A site that mixes greasy side chains with charged and polar ones sets a binder two tasks: it must cover nonpolar surface, and it must offer partners to any polar groups it takes out of water. The quinol monooxygenase YgiN from Flavobacteriaceae presents such a site, formed mainly by helices and strands. The binder here is a nanobody (VHH). All structures and binding effects described are computed predictions, not experimental findings.

Target sequence: MKKSYLTLVVHILVKEEFREEIKAALLKLIGPTRGEEGNIAYDLHQDNENPNLFLFHEKWVNQDYLTKHSQSKHIAAYRVVSKDKLENVTAFKMTELTA

Starting nanobody: QLQLVESGGGLVQAGGSLRLSCTASGSADGMGWFRQGPGKEREFVAYIFVGDGTTYYADSVKGRFTISRDNAKNTLYLQMNSLKSEDTAVYYCAADLGWYLSNKWVWGKGTRVTVSS

The predicted pose of the binder on its target:
Amino acid sequence: MKKSYLTLVVHILVKEEFREEIKAALLKLIGPTRGEEGNIAYDLHQDNENPNLFLFHEKWVNQDYLTKHSQSKHIAAYRVVSKDKLENVTAFKMTELTA
Amino acid sequence: QLQLVESGGGLVQAGGSLRLSCTASGSADGMGWFRQGPGKEREFVAYIFVGDGTTYYADSVKGRFTISRDNAKNTLYLQMNSLKSEDTAVYYCAADLGWYLSNKWVWGKGTRVTVSS
């Protein structure tokens, strides 16, 4: 059985010297994002072995809502703050599977 | 490779106005202006999304500066009014080649703005 919503997993590797600043900036996204129409889940994680590696696990009603989110005020603010402070970002759009 | 060319800088009296231009050789999802004053780090000034034209400004320039874009000419503008001595800086055009949470900027060479009192 498949869930109808869109799952997004985003790996964010931060430059070590900016880790605490970017961690704070990522945390600031959670409240506003969870208040957006079409957001089902928005959860931030930090890797237990590499503290510079963060992961967002997100669920959106559909792509249109994800697109609106990507153009939101709080995402724009994050993109400005994070300029030249990230090593790498990798994202996967997925469908949640259930037994 | 995306290239950005700024123009419009110069010497201006406090309270005066200047318009900066930036011609881009290609497309980006967003564009902006940053500046670097003497002995300071480069700081954000203004940003515009190419698609819907949404704009964002640093608090220090809100109400005085206006960012805009001519899509047909692939040219970014910064109208600077009511200039103050603290606006003296090298102004850099920037193109945002990132998506969502990624952030990759391409920079122009900059154009110098000097505001005399």

Numbering runs sequentially along each chain rather than following an antibody scheme. Target residues are always identified as such, and all others belong to the binder. Each mutant is made from the running best, initially the starting nanobody, and compared with it.

## Mutant 1: Y56Q

After Y56Q, the binder is predicted to bind far more tightly. The starting nanobody cannot be placed reliably on the target, whereas the mutant docks with Q56 against the helical target residue A77. That modest contact does not by itself explain so large a change. Y56Q is carried forward.

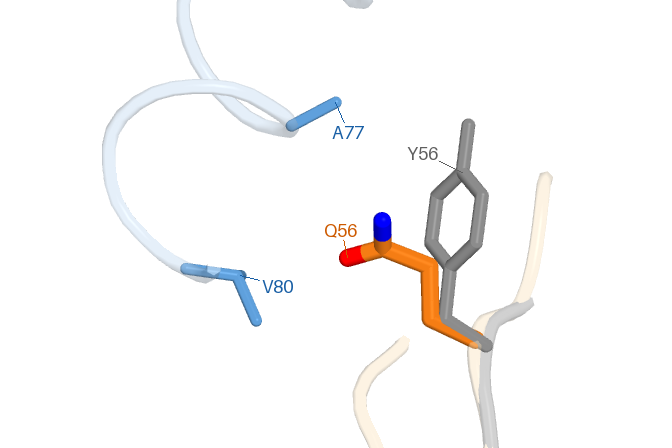
Y56Q near target A77 and V80, with the old binder laid onto the new pose, the old side chain in gray, the new one in orange and target residues in blue. Dashes in these pictures mark polar contacts in a single prediction; a bond that most other predictions lack is treated as absent in the text.

## Mutant 2: F49V

If F49V is introduced, the predicted verdict for binding is impairment. F49 lies across target Q71, S72, K73 and A76, while valine only grazes target Q71 and A76. Some contacts form elsewhere, but the salt bridges from D29 to target R79 and from D52 to target K73 are lost. Valine is probably too short to cover this surface, and F49 is kept.

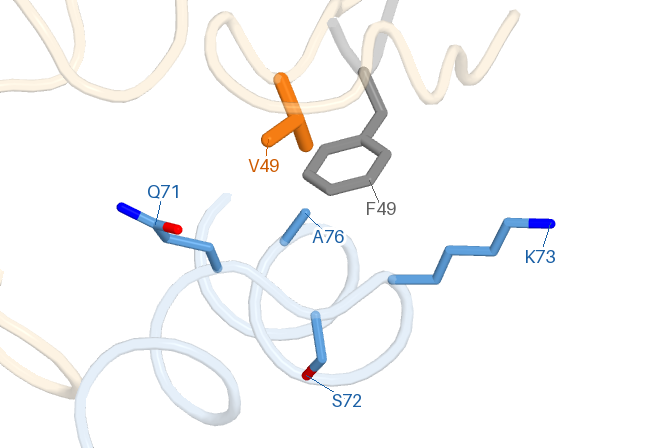
F49V with target Q71, S72, K73 and A76.

## Mutant 3: L97K and W105F

It would seem that L97K with W105F leaves predicted affinity far lower. Beforehand, L97 has no persistent target contact and W105 rests against target V80 and K83; afterwards, no dependable binding mode emerges. The smaller ring may cover too little, or the new charge may disturb the binder's loop. Neither mutation is kept.

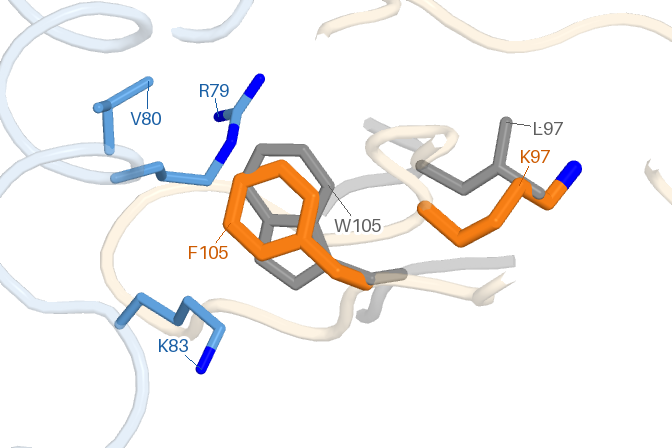
W105F and L97K with target R79, V80 and K83.

## Mutant 4: F49L and W105Y

Computed affinity following F49L and W105Y turns out lower. Leucine retains the contacts of F49 except that with target K73. Y105 stays on target K83 and hydrogen-bonds to the backbone of target R79, but gives up target V80. The D52 salt bridge to target K73 also disappears. Reduced coverage at either position could be responsible, and the running best stands.

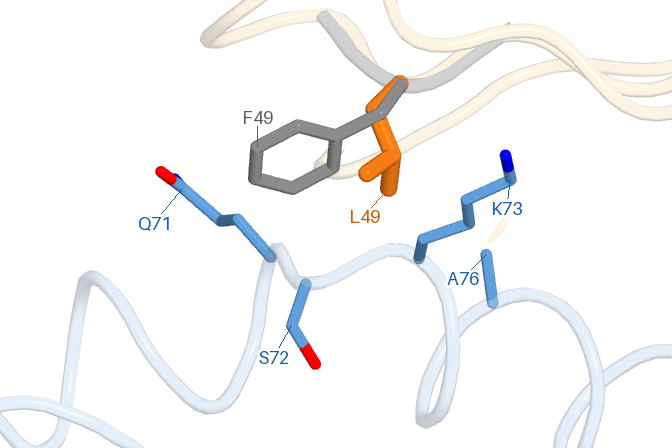
F49L with target Q71, S72, K73 and A76, the old binder laid onto the new pose.

## Mutant 5: D96W

The modelled effect of D96W on binding, judged against the running best, is a large reduction. D96 sits against target R79 and forms a salt bridge with it, whereas the tryptophan mutant has no convincing placement. Loss of the complementary charge, added bulk or both probably account for this. D96 stays.

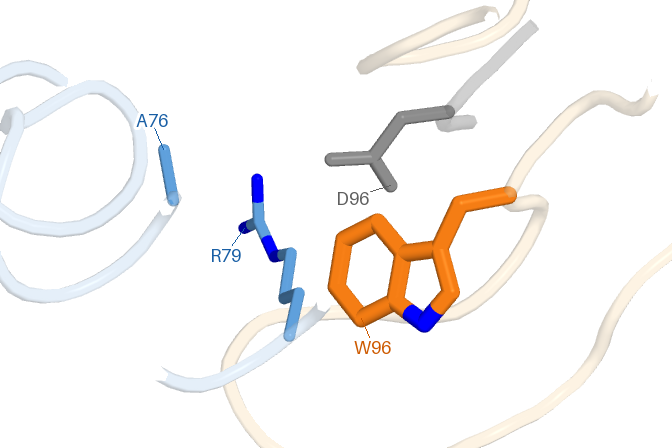
D96W with target A76 and R79.

## Mutant 6: Y100F and W105L

After Y100F and W105L, the binder is expected to bind far more loosely. Y100 nestles among target L8, V10, E58, H69, S70 and I75, hydrogen-bonding to target Y42, E58 and H69 and, through its backbone, to target R79. Phenylalanine lacks the hydroxyl, and leucine replaces the broad ring that covers target V80 and K83. No reliable complex results, and the pair is discarded without showing which loss matters more.

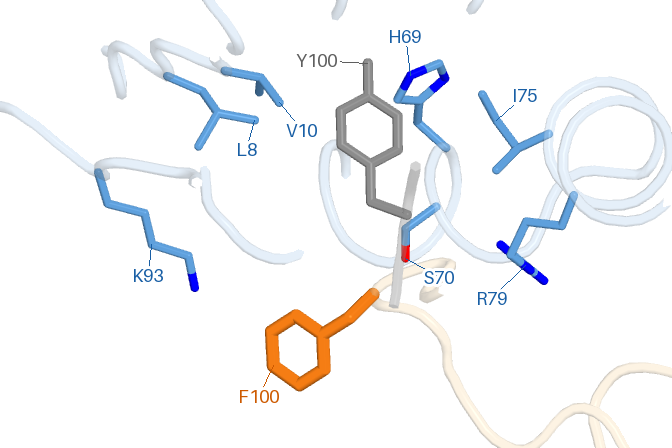
Y100F with target L8, V10, H69, S70, I75, R79 and K93, the mutant laid onto the earlier design's pose.

## Mutant 7: Y47W and F49V

If Y47W and F49V are introduced, the prediction is severe impairment of binding. Y47 lies on target A76 and V80, adjoining the patch covered by F49, and the mutant no longer docks in a defined way. F49V alone does less harm, which suggests that the larger ring at position 47 adds to the damage, at least alongside valine. Both mutations are dropped.

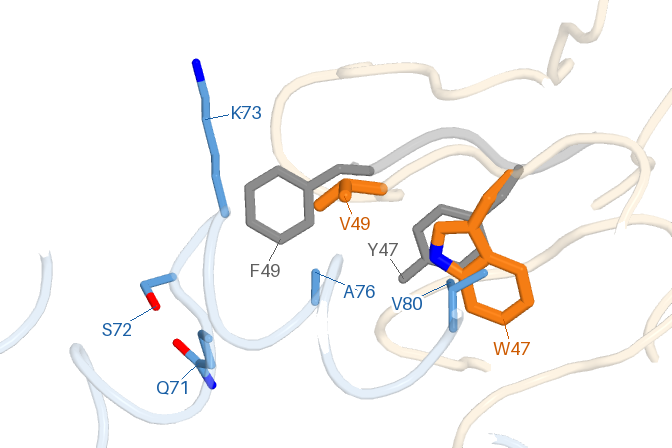
F49V and Y47W with target Q71, S72, K73, A76 and V80.

## Mutant 8: D52G and N103P

It would seem that D52G with N103P leaves modelled affinity far higher. Position 52 exchanges its salt bridge with target K73 for a backbone hydrogen bond to target Q71. Position 103 exchanges a hydrogen bond to the backbone of target K83 for packing against target R79 and S82.

Nearby, F49 shifts from target S72 and K73 to target I75 and R79, and T54 gains a hydrogen bond to the backbone of target Q71. Glycine may let one loop settle while proline stiffens another, although this mutant cannot apportion the credit. Both mutations join Y56Q in the running best.

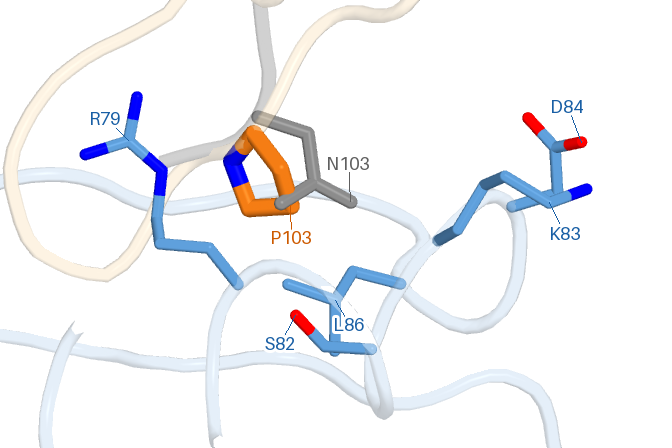
N103P with target R79, S82, K83, D84 and L86.

## Mutant 9: D29F and Y100L

Predicted affinity following D29F and Y100L turns out far lower. Phenylalanine cannot reproduce the salt bridge from D29 to target R79, nor can leucine supply the hydrogen bonds from Y100 to target Y42, E58 and H69. Either loss could explain why the mutant finds no clear position on the target. The running best is unchanged.

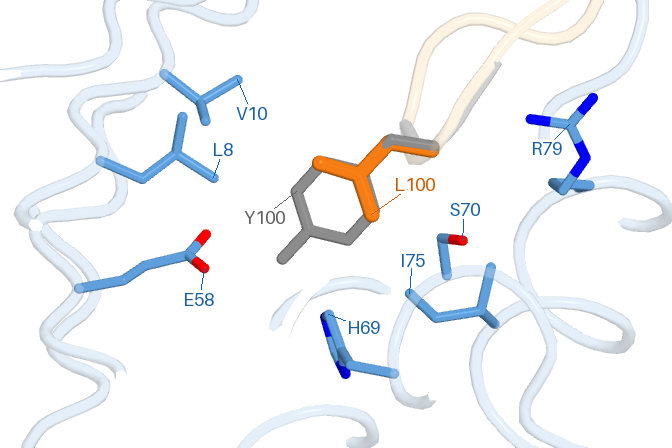
Y100L with target L8, V10, E58, H69, S70, I75 and R79.

## Mutant 10: S102G and W105L

The computed effect of S102G with W105L on binding is a large reduction. In the running best, S102 contacts target V89 and W105 contacts target K83; the mutant's placement is too uncertain to assign contacts. Glycine may loosen the loop, and leucine offers the lysine less surface than tryptophan does. Neither is retained.

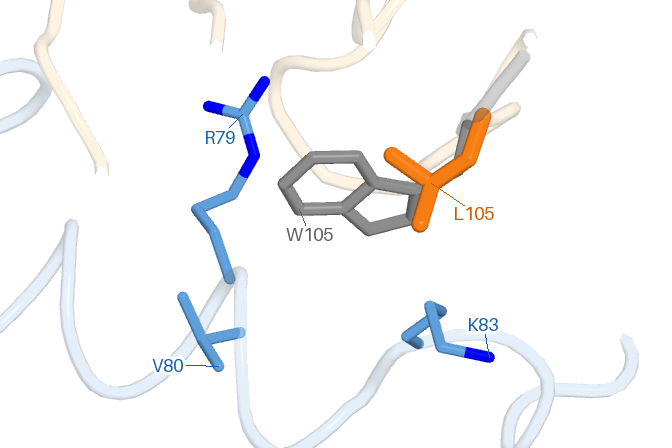
W105L with target R79, V80 and K83, the mutant laid onto the earlier design's pose.

## Mutant 11: F49M and T54S

After F49M and T54S, the binder is predicted to bind more loosely. Methionine still reaches target Q71, I75 and A76, but not target R79. Serine preserves the hydrogen bond to the backbone of target Q71 and the contact with target K73, but loses target S72. New contacts from Q56 and G98 apparently fail to offset the thinner packing, so F49 and T54 remain.

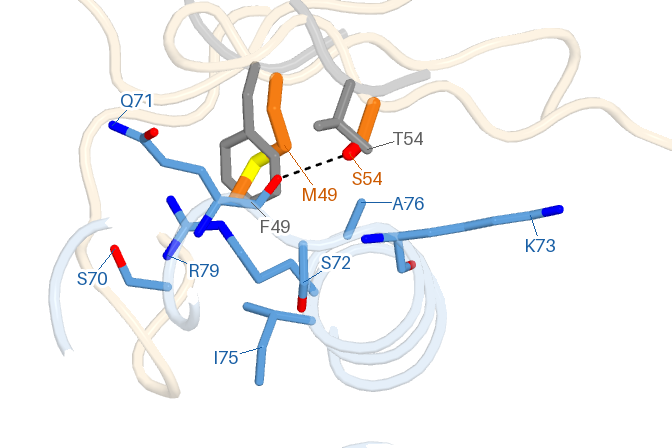
F49M and T54S with target S70, Q71, S72, K73, I75, A76 and R79.

## Mutant 12: Y100F and L101W

If Y100F and L101W are introduced, the computed verdict for binding is severe impairment. L101 lies against target F56 and Y78, with a backbone hydrogen bond to the latter. W101 makes no lasting contact, and F100 merely brushes target V10 in place of the tyrosine's whole network. D96 and S102 acquire bonds to target K83, consistent with an oversized tryptophan displacing the loop. The pair is rejected.

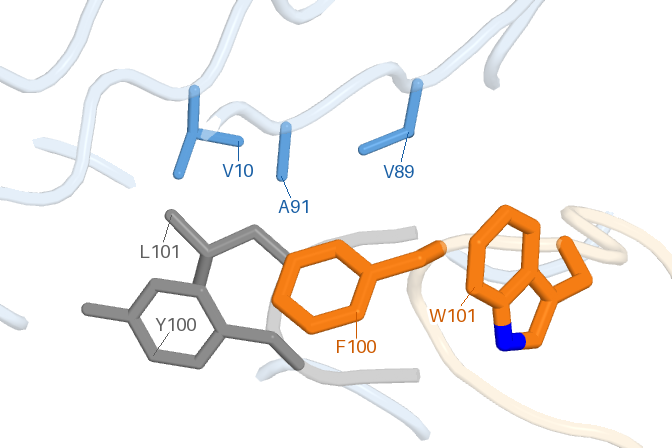
Y100F and L101W with target V10, V89 and A91, the old binder laid onto the new pose.

## Mutant 13: Y47R and L101V

It would seem that Y47R with L101V leaves predicted affinity far lower. Arginine brings a charge to a position facing the nonpolar target A76 and V80, while valine shortens the side chain that reaches target F56 and Y78. Either could be why no trustworthy complex is obtained. Y47 and L101 are kept.

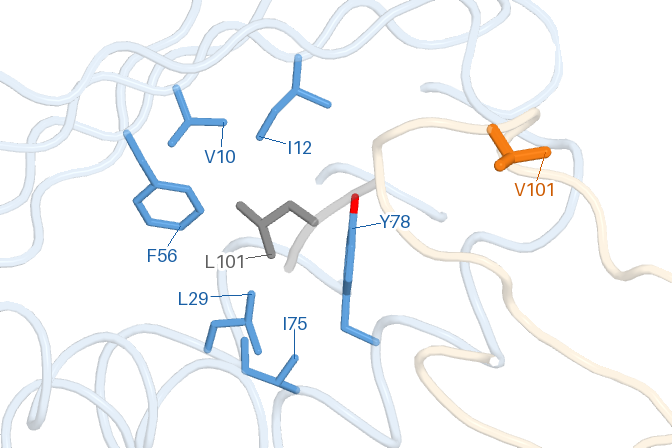
L101V with target V10, I12, L29, F56, I75 and Y78, the mutant laid onto the earlier design's pose.

## Mutant 14: L101G and W105F

Modelled affinity following L101G and W105F turns out far lower. Glycine removes the side chain that meets target F56 and Y78, phenylalanine shrinks the ring on target K83, and the binding mode becomes uncertain. Larger and smaller replacements of L101 have now fared badly, suggesting a close fit, although each comes with a second mutation. The running best stands.

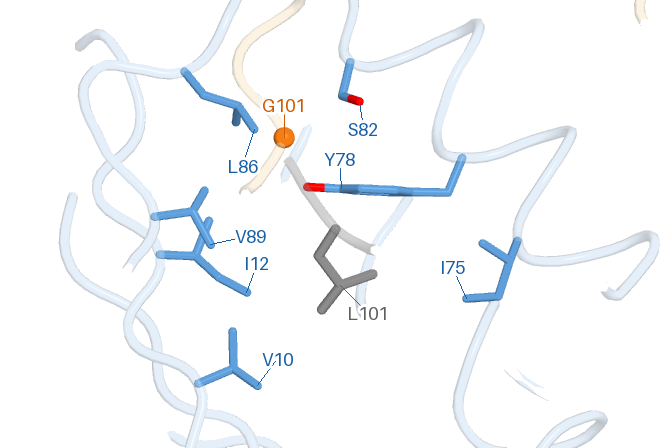
L101G with target V10, I12, I75, Y78, S82, L86 and V89, the mutant laid onto the earlier design's pose.

## Mutant 15: G51A and W99Y

The predicted effect of G51A with W99Y on binding, judged against the running best, is about neutral. Position 51 only skims target Q71 with either residue. At position 99, tryptophan's contact with target A91 gives way to tyrosine's contact with target S70. Both positions appear to have some latitude, but neither mutation is carried forward.

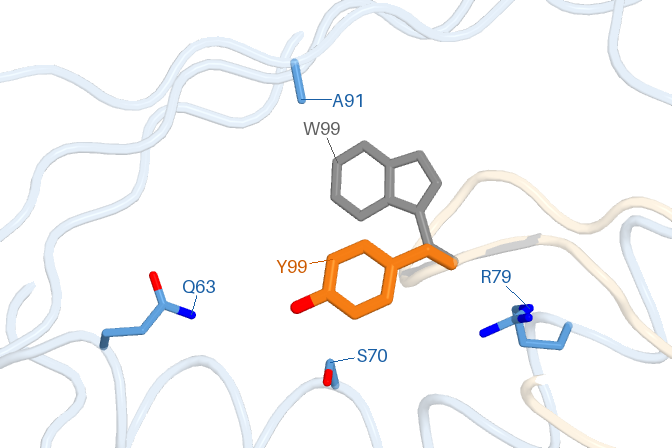
W99Y with target Q63, S70, R79 and A91.

## Mutant 16: P103N

After P103N, the binder is expected to bind more loosely. The restored asparagine hydrogen-bonds to target S82 in place of proline's packing on target R79 and S82. Along the loop, W99 loses target A91 and L101 loses its backbone hydrogen bond to target Y78. This reversion isolates a contribution from proline, plausibly through holding the loop in shape. P103 stays.

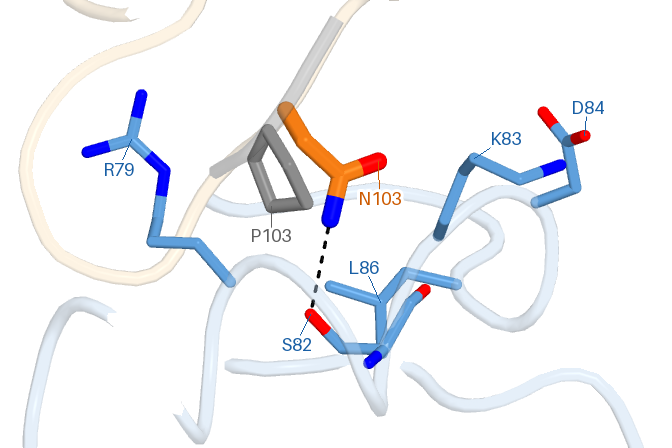
P103N with target R79, S82, K83, D84 and L86.

## Mutant 17: P103D

If P103D is introduced, the modelled verdict for binding is impairment. Aspartate trades proline's packing for a hydrogen bond to the backbone of target D84, which puts like charges close together. The same W99 and L101 contacts vanish as with the neutral asparagine, so losing proline probably matters apart from any repulsion. The mutation is not kept.

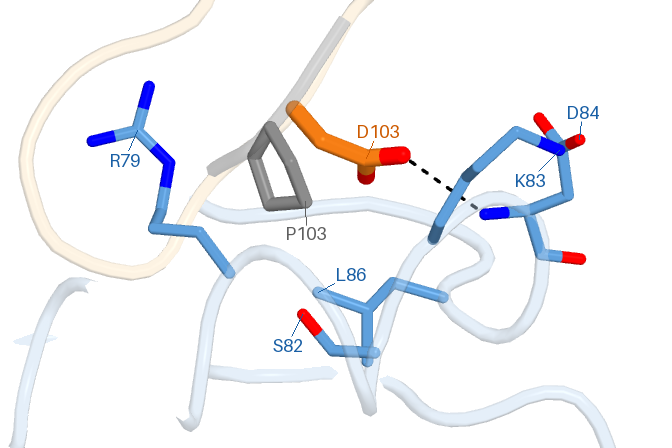
P103D with target R79, S82, K83, D84 and L86.

## Mutant 18: Y100F

It would seem that Y100F alone leaves computed affinity lower. Phenylalanine retains target L8, H69 and S70 and the backbone hydrogen bond to target R79. It loses the hydrogen bonds to target Y42, E58 and H69, along with packing against target V10, E58 and I75.

The hydroxyl thus appears to seat the ring in this partly polar pocket, and Y100 is kept. The decline is milder than in mutants 6 and 12, implying that W105L and L101W add harm there, although mutant 6 has an earlier background.

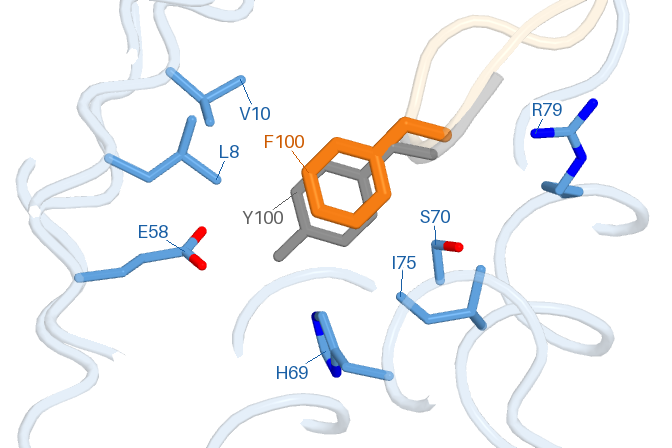
Y100F with target L8, V10, E58, H69, S70, I75 and R79.

## Mutant 19: G51K and Q56Y

Predicted affinity following G51K and Q56Y turns out higher. K51, like glycine, only grazes target Q71, while Y56 covers target A76 as well as target A77. W105 regains target V80, although F49 loses target R79 and G52 its hydrogen bond to target Q71.

Broader aromatic packing on the alanines is a plausible cause, but lysine's share is not separated from it. Because this restores the tyrosine removed in mutant 1, the preference at position 56 seems to depend on the rest of the binder. Both mutations are carried forward.

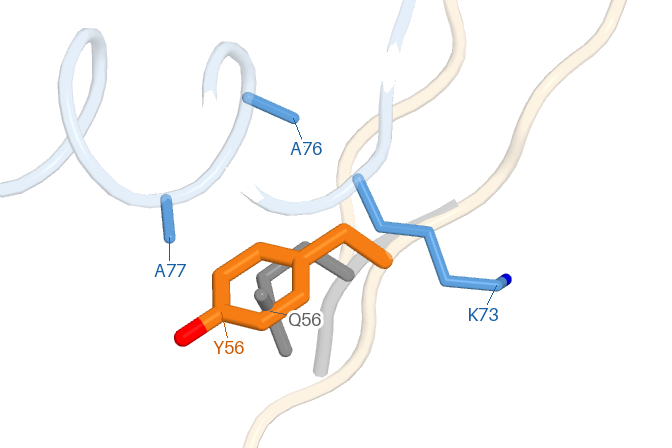
Q56Y with target K73, A76 and A77.

## The resulting design

Mutant 19 is the best design overall, with a confidently modelled interface and far better predicted binding than the starting nanobody. Its net mutations are G51K, D52G and N103P.

Final sequence: QLQLVESGGGLVQAGGSLRLSCTASGSADGMGWFRQGPGKEREFVAYIFVKGGTTYYADSVKGRFTISRDNAKNTLYLQMNSLKSEDTAVYYCAADLGWYLSPKWVWGKGTRVTVSS

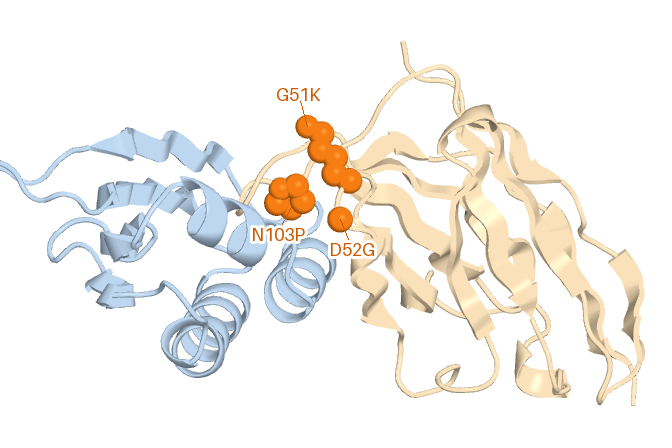
The whole final complex, with the target in pale blue, the binder in pale orange and the side chains that differ from the start as orange spheres.

## What the target asks of a binder

The predictions favor tyrosine at position 100, with its ring among target L8, V10 and I75 and its hydroxyl serving target Y42, E58 and H69. They also favor proline at 103 against target R79 and S82, and aspartate at 96 opposite target R79. Paired mutations suggest, less directly, keeping leucine at 101 against target F56 and Y78, and aspartate at 29 as a further partner for target R79.

Along the target surface from Q71 to K83, the predictions favor aromatic coverage. The case is clearest for F49, while support for Y47 and W105 comes from paired mutations. Glycine at 52 and threonine at 54 accompany the best designs without being tested alone. Positions 51 and 99 appear more permissive, and the choice between glutamine and tyrosine at 56 depends on context.

The changes to avoid, according to these predictions, are removing the Y100 hydroxyl, shrinking F49 or W105, resizing L101, exchanging P103 for asparagine or aspartate, and replacing the acidic partners of target R79 with bulky aromatic residues.